Designing a minibinder against a Flavobacterium LytR/AlgR family response regulator

The binder covers a surface of strands and connecting loops, where exposed hydrophobic side chains lie among charged groups and free backbone atoms. The target is a LytR/AlgR family response regulator transcription factor from an unclassified Flavobacterium, possibly just one domain of it. All structures and changes in binding described here come from a computer model's assessment of predicted interfaces, not from measurement.

Target sequence: MDNKKKKYILISSFDKVDFIQVDQIICCVADGRYTSIFTLDGKEHVACQNLGKYEDDLNDEIFFRIHQSYIVNVSHICRIKKNEGFFCEMSNNMTLPISSRKQKGFREFIGLK

Starting binder, 63 residues in three helices: QVFTEEQIQAYIDELKAEVEKLRPKLSKKELDNPKGKYNDWHILVMRVARASAALTELKKANQ

The two are predicted to dock like this:
């Protein structure tokens, strides 16, 4: 057995299942009933499951559900904007809000006061 | 039309400017329960993500 832990999730679409390393995931975005998962290689994976499913699957030290619509990988946050709201700027140029209810938990998660 | 890396980056920058223009107009209510201007903002953010994906693909093709 390999002692080095590489974590994968399965992203199910209508015609295939992709095995994606979790550290390659930038963020997961609710898009209607589907979830768009953006990865570092520039791909968008459209999953047939809702965001809540991925919140459960990505129960890991580097993922946080910052919003009803967004889960982020904190390893791929480039900047947190604290003026005029509270937003994560992601490595793929997305600017994602941290909802009011999530702000305290998010600060604790990343060690920010 | 065929786009260069520079043209796609310029488009991304333009979209990001529009995102920043809308960001202060999002109320706490809209951020917590998506509606109104949140939908306009969300559309722009998704366009940024998809344009960024296209740029990444183009950079790989130009290697």
């Amino acid at each position: 057995m390999d002692n080095k832990k590489k974590k994968y999730i399965l992203i199910s679409s209508f015609d295939k299942v992709d095995f994606i390393q979790v550290d390659q995931i930038i963020c997961c975005v609710a898009d209607g009933r589907y979830t768009s998962i953006f990865t570092l290689d520039g791909k968008e994976h459209v999953a047939c499951q809702n965001l809540g499913k991925y919140e459960d699957d990505l129960n890991d030290e580097i993922f946080f559900r910052i919003h009803q619509s967004y889960i982020v990988n904190v390893s791929h946050i480039c900047r947190i904007k604290k003026n005029e709201g509270f937003f994560c700027e992601m490595s793929n140029n997305m600017t994602l809000p941290i909802s009011s209810r999530k702000q305290k938990g998010f600060r604790e998660f990343i060690g920010l006061k | 039309q065929v786009f260069t890396e520079e043209q796609i980056q310029a488009y991304i920058d333009e979209l990001k400017a529009e995102v920043e223009k809308l960001r202060p107009k999002l109320s706490k209510k809209e951020l917590d329960n998506p509606k109104g201007k949140y939908n306009d903002w969300h559309i722009l953010v998704m366009r940024v993500a998809r344009a960024s994906a296209a740029l990444t693909e183009l950079k790989k093709a130009n290697q």

Each variant is built on the incumbent, the best design so far, and compared with it. Residues belong to the binder unless marked as the target's.

1. I12V/K16E/L31A/K60Q. I12 and K16 meet target N93, L31 lies against target F87 and P97, and K60 hydrogen-bonds to the backbone of target D41. The variant is a far poorer predicted binder. It cannot be placed reliably, perhaps because several separate footholds weaken at once.

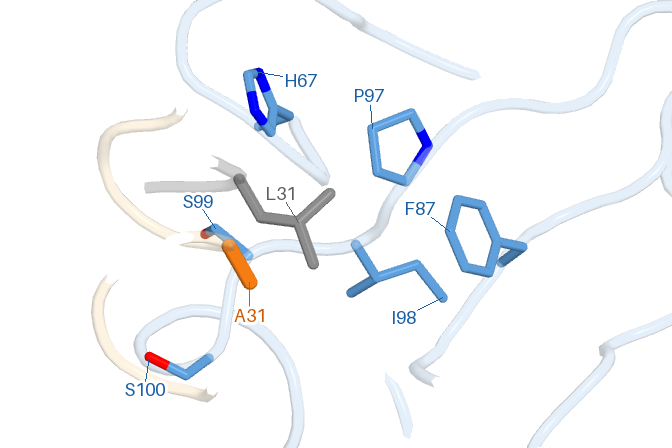
L31A near target H67, F87 and P97, with the old side chain gray, the new one orange and target residues blue. In every panel, a dashed line is a polar contact in that particular model; only those that persist from model to model count as bonds in the text.

2. T56V/E57Q. On helix 3, T56 rests on target G42, while E57 only grazes target D41 and K43. The calculation strongly favors this pair, making it the incumbent. V56 covers target D41 and G42, and Q57 hydrogen-bonds to that aspartate's backbone. A neutral amide probably suits this acidic loop better than a carboxylate, though the valine may matter too.

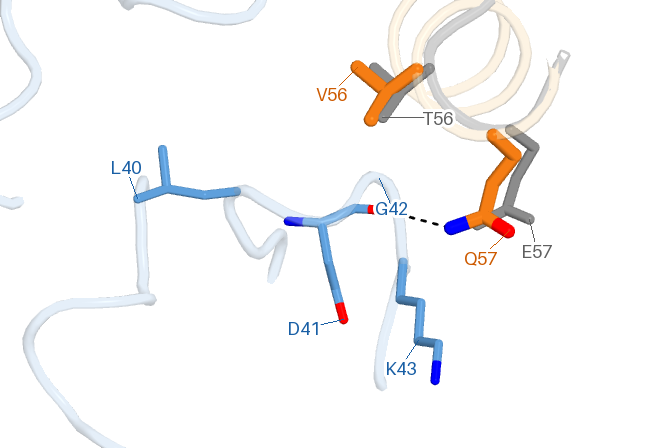
T56V/E57Q beside target D41, G42 and K43.

3. L31Q/D32I/Q57E. L31 touches target F87 and P97, D32 hydrogen-bonds to target S100, and Q57 to the backbone of target D41. This variant scores far below the incumbent, and its position is uncertain. Isoleucine cannot make D32's side-chain bonds, and E57 returns negative charge to the acidic loop; either could contribute.

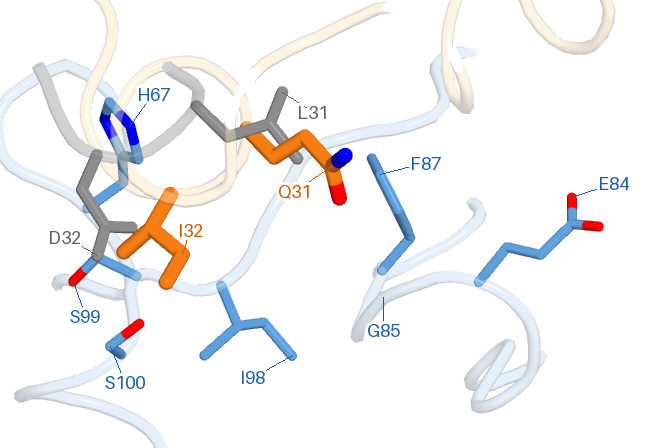
D32I and L31Q on the incumbent's pose, near target H67, F87 and S100.

4. Y11A/P24K/N33S/W41F. Y11 has no lasting contact, P24 touches target E84, N33 brushes target Q68, and W41 spans target F87, T95 and P97. The result is a better predicted binder and becomes the incumbent. F41 keeps only target P97, which Y38 now also reaches. The smaller ring may let its neighbor settle, or K24 may complement target E84, but neither is tested alone.

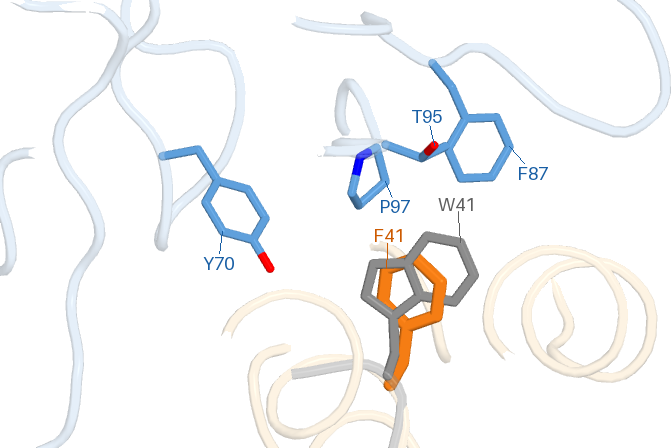
W41F among target Y70, F87, T95 and P97.

5. I12H/Y38F/S52Y/K60E. I12 touches target N93, Y38 contacts target H67, Y70 and P97, S52 hydrogen-bonds to target N92 and N93, and K60 to target D41. The calculation heavily disfavors the set and finds no dependable arrangement. Tyrosine may be too bulky for the serine's place, and E60 may repel target D41.

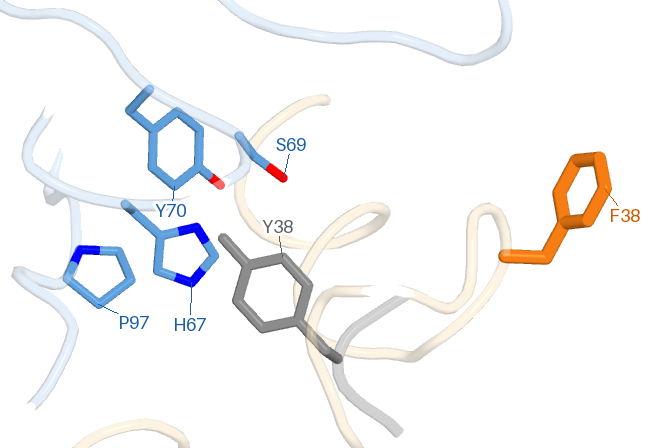
Y38F on the incumbent's pose, near target H67, S69, Y70 and P97.

6. F41A/K60H. F41 sits against target P97, and K60 against target D41. Predicted binding is much poorer. Neither new residue keeps a stable contact, and Q57 loses its hydrogen bond. Removing the ring probably leaves a hollow in the middle of the interface.

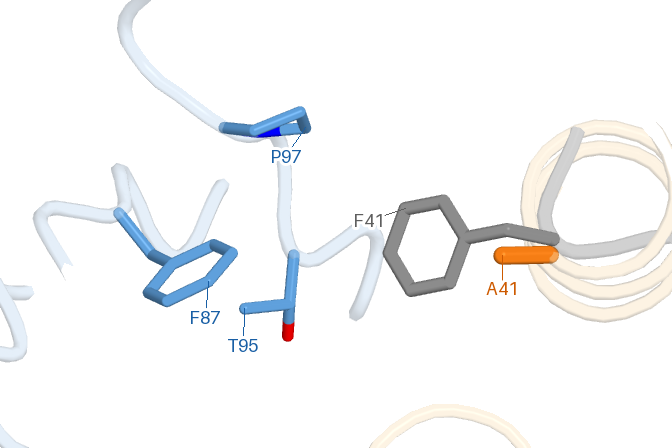
F41A facing target F87, T95 and P97.

7. D32E/P34A/Q57A. D32 bonds to target S100, P34 leans on target Q68, and Q57 holds the backbone of target D41. The variant scores far lower. E32 preserves the aspartate's contacts, whereas both alanines largely lose theirs, making them the likelier causes.

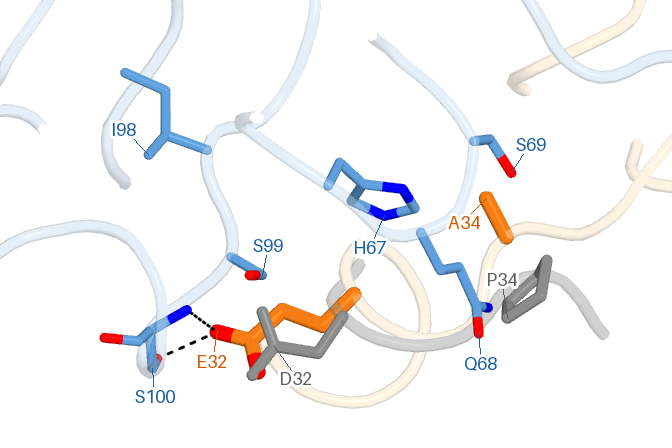
D32E and P34A near target Q68, S99 and S100.

8. K24S/P34A/V48L. These positions touch target E84, Q68 and N93, respectively. The calculation disfavors the change. S24 and A34 only skim their partners, and although L48 still meets target N93, I12 no longer does. Both aromatic rings also leave target P97, suggesting a shift in how the binder sits.

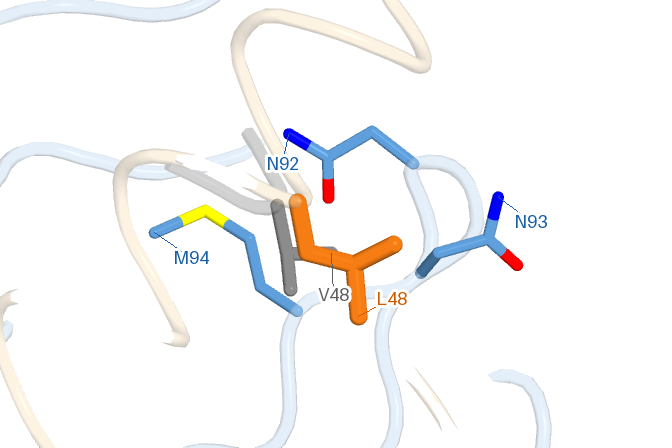
V48L beside target N92, N93 and M94.

9. V19Y/R23Q/D32Q/K60N. V19 grazes target T95, R23 bonds to the backbone of target N83 and E84, D32 to target S100, and K60 to target D41. This is a much poorer predicted binder. Y19 gains a bond to target T95, but the backbone bonds from 23, 32 and 60 disappear, as does E20's salt bridge to target K81. One new contact apparently cannot offset these losses.

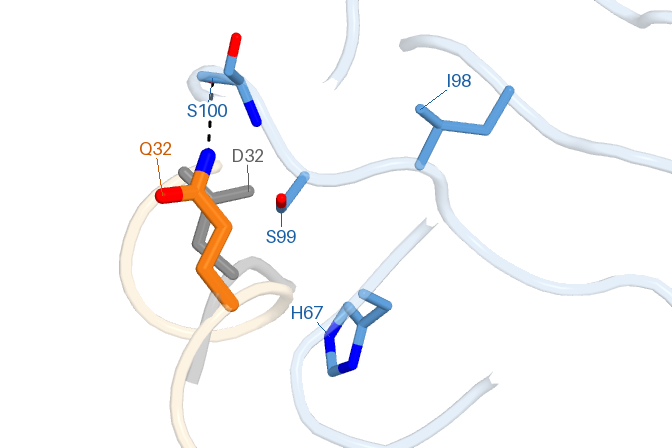
D32Q near target H67, S99 and S100.

10. K24P/Q57K. K24 touches target E84, and Q57 bonds to the backbone of target D41. The pair scores below the incumbent. P24 retains the contact without the positive charge, and K57 touches target G42 but forms no hydrogen bond. Opposite charge alone seems insufficient at this loop, although restoring the proline may share the cost.

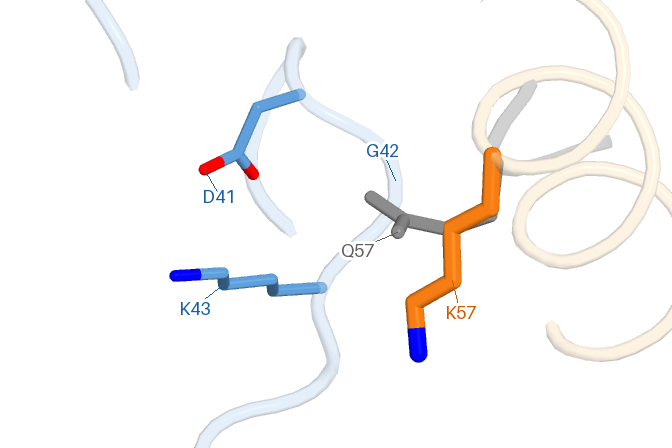
Q57K beside target D41, G42 and K43.

11. K16Q/R23Q/Y38S/R50K. K16 bonds to target N93 and R23 to target N83 and E84; Y38 covers target H67, Y70 and P97, and R50 pairs with target D31 and E44. The set is strongly disfavored by the calculation. S38 falls out of contact, Q23 loses the backbone bonds, and K50 keeps only the salt bridge to target E44. Shorter side chains probably give up too much coverage.

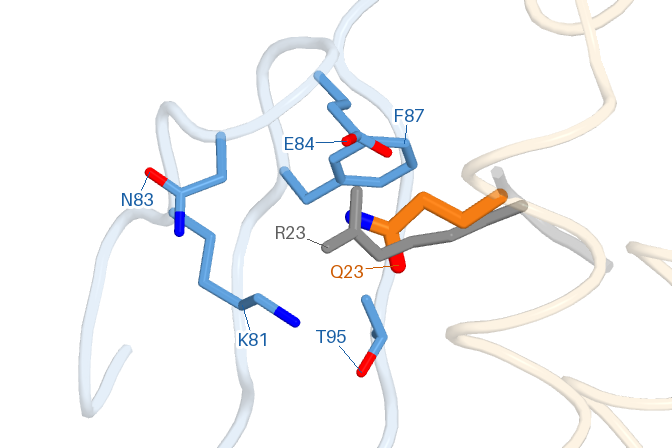
R23Q near target K81, N83, E84 and F87.

12. D32E/V45L/V56E/Q57A. D32 bonds to target S100, V45 lightly meets target M94 and its neighbors, and V56 and Q57 cover target D41 and G42. The variant falls far below the incumbent in the calculation. Contacts at 32 and 45 persist, but 56 and 57 both disengage. Losing this loop, with added negative charge nearby, is a plausible cause.

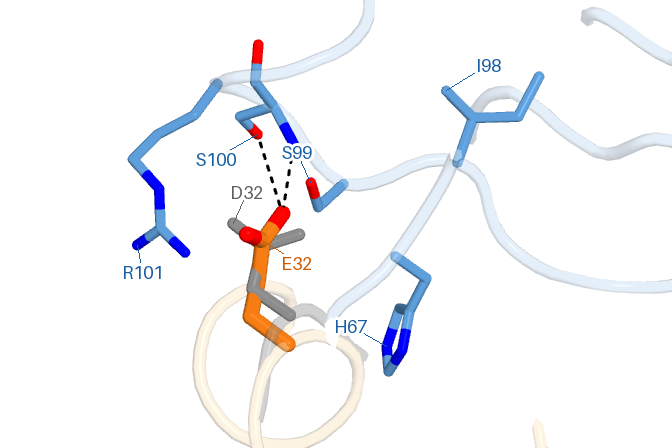
D32E near target H67, S99 and S100.

13. D32Y/Q57R. The old side chains hydrogen-bond to target S100 and D41, respectively. A poorer predicted binder results. Y32 lies along target I98 to S100 without hydrogen bonds, and R57 bonds to the backbone of target G42 instead. The added bulk seemingly fails to make up for the original polar contacts.

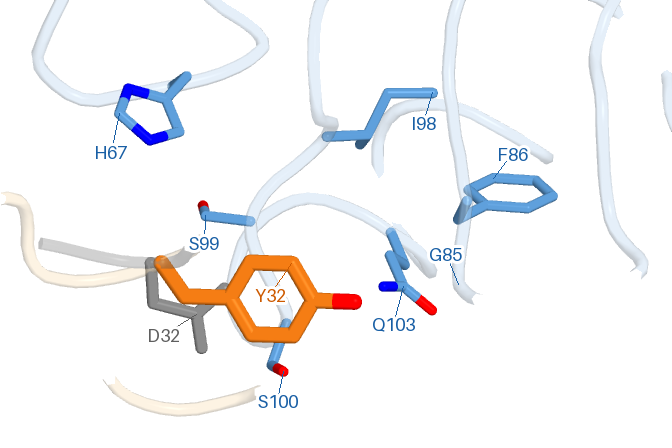
D32Y along target I98, S99 and S100.

14. S33Y/Y38F/V48Q/A53L. S33 brushes target H67, Y38 contacts target H67, Y70 and P97, V48 touches target N93, and A53 target G42. The calculation disfavors this variant by a wide margin. F38 stays engaged and L53 reaches more residues, but I12, K16 and S52 lose contacts around target N92 and N93. Larger side chains at 48 and 53 may pry the helices out of position.

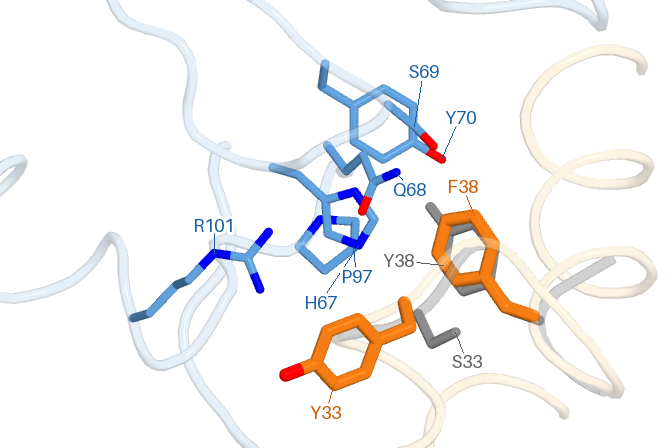
Y38F and S33Y near target H67, Q68, Y70 and R101.

15. R23Y/L31A. Both old residues touch target F87, and R23 also bonds to the backbone of target N83 and E84. The pair scores far lower. Y23 reaches target F87 and P97 but forms no hydrogen bonds, A31 leaves those two residues, and D32 loses much of its hold on target S99 and S100. Helix 2 may need a longer side chain at 31 to stay seated.

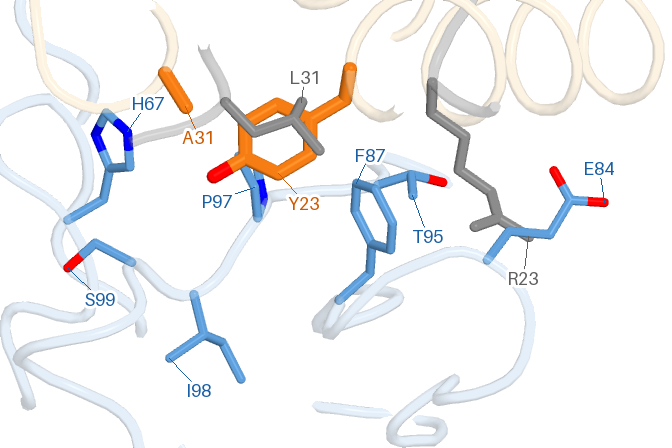
R23Y and L31A around target E84, F87 and P97.

16. V2P/Y38F/K60A. V2 has no lasting contact, Y38 covers target H67, Y70 and P97 and hydrogen-bonds to the tyrosine, and K60 bonds to target D41. The calculation favors this variant, the new incumbent. F38 lies against target H67, S69 and Y70, while P2 and A60 make no steady contact. The hydroxyl and the lysine thus appear dispensable, so the losses in variants 5 and 14 probably arise from replacements other than Y38F. The contacts do not explain the gain itself.

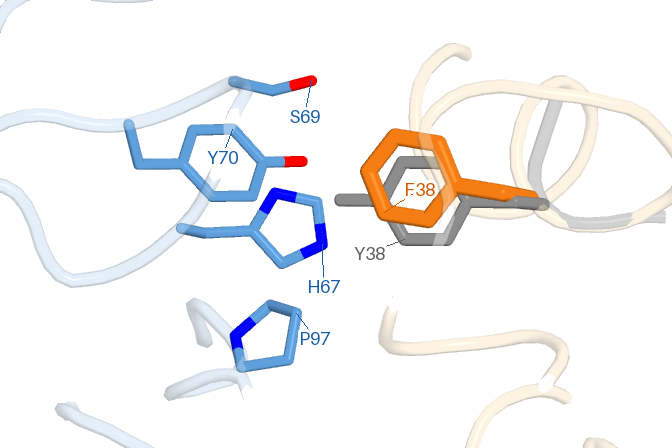
Y38F against target H67, S69 and Y70.

17. L31Q/S33E. L31 touches target F87 and bonds through its backbone to target H67, which S33 grazes. The variant scores about level with the incumbent, which is retained. Q31 keeps both contacts and adds a bond to the backbone of target E84, while a few contacts elsewhere lapse. Length may matter more than hydrophobicity here, pointing to the other replacements in variant 3.

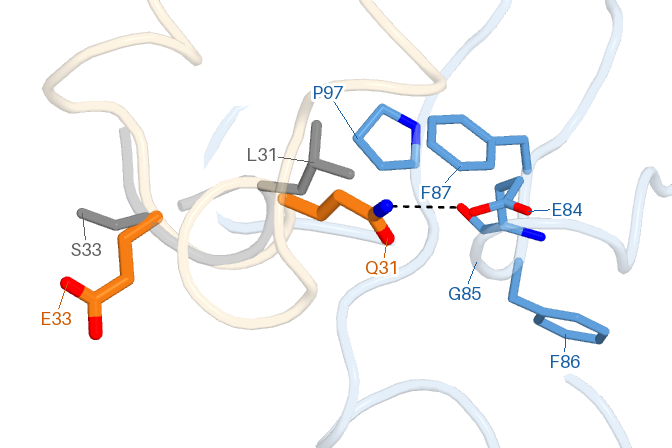
L31Q and S33E, with target E84, F87 and P97.

18. P34H/F41V/H42W/M46L. P34 touches target Q68, F41 target P97, and M46 target V29 and F38, while H42 bonds to target D31. This is a far poorer predicted binder, with no trustworthy placement. Shrinking one central side chain while enlarging the next may spoil the fit.

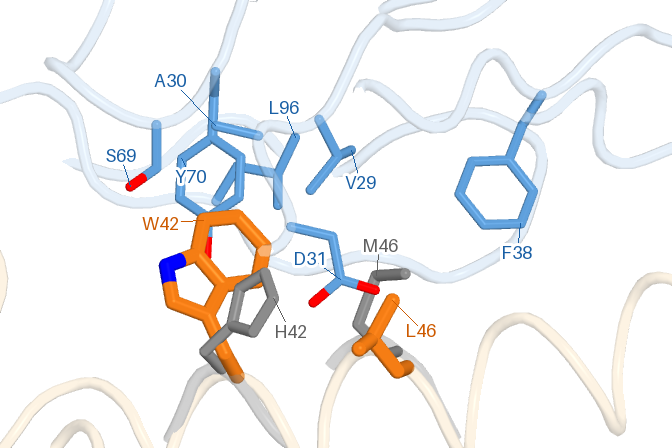
M46L and H42W on the incumbent's pose, near target V29, D31, F38 and Y70.

The best design is variant 16, a far better predicted binder than the start, with a confidently modelled interface. It carries V2P/Y11A/P24K/N33S/Y38F/W41F/T56V/E57Q/K60A.

Final sequence: QPFTEEQIQAAIDELKAEVEKLRKKLSKKELDSPKGKFNDFHILVMRVARASAALVQLKAANQ

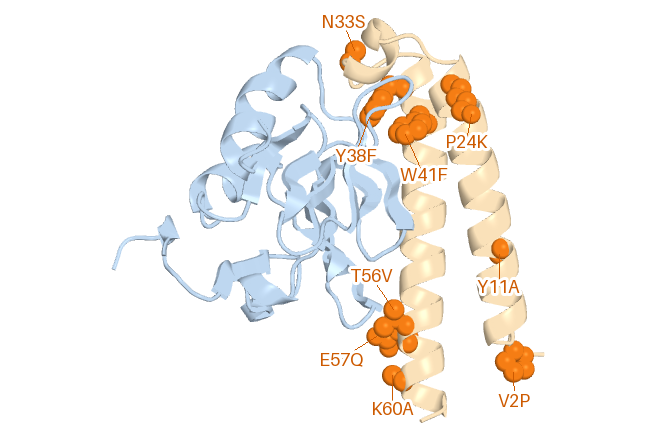
The final complex, with the target pale blue, the binder pale orange and side chains that differ from the start as orange spheres.

The predictions favor a binder whose helix 3 carries the center of the interface, with aromatic rings at 38 and 41 against target H67, Y70 and P97. Phenylalanine suffices at both. V45, M46 and A49 cover target V29, F38 and M94, and small residues at 52 and 53 appear to let the helix sit close. At the target's D41 and G42 loop, the favored pairing is valine at 56 with a neutral, hydrogen-bonding glutamine at 57.

Around this center, the favored designs keep R50 for target D31 and E44, D32 for target S100, R23 for the backbone of target E84, and I12 and K16 for target N93, along with P34 and a leucine- or glutamine-sized residue at 31. Positions 33 and 60 appear more tolerant. The predictions argue against small residues at 31, 38 or 41, bulk at 48, 52 or 53, and acidic residues facing target D41. Because every variant combines replacements, these preferences are inferred from patterns rather than established one position at a time.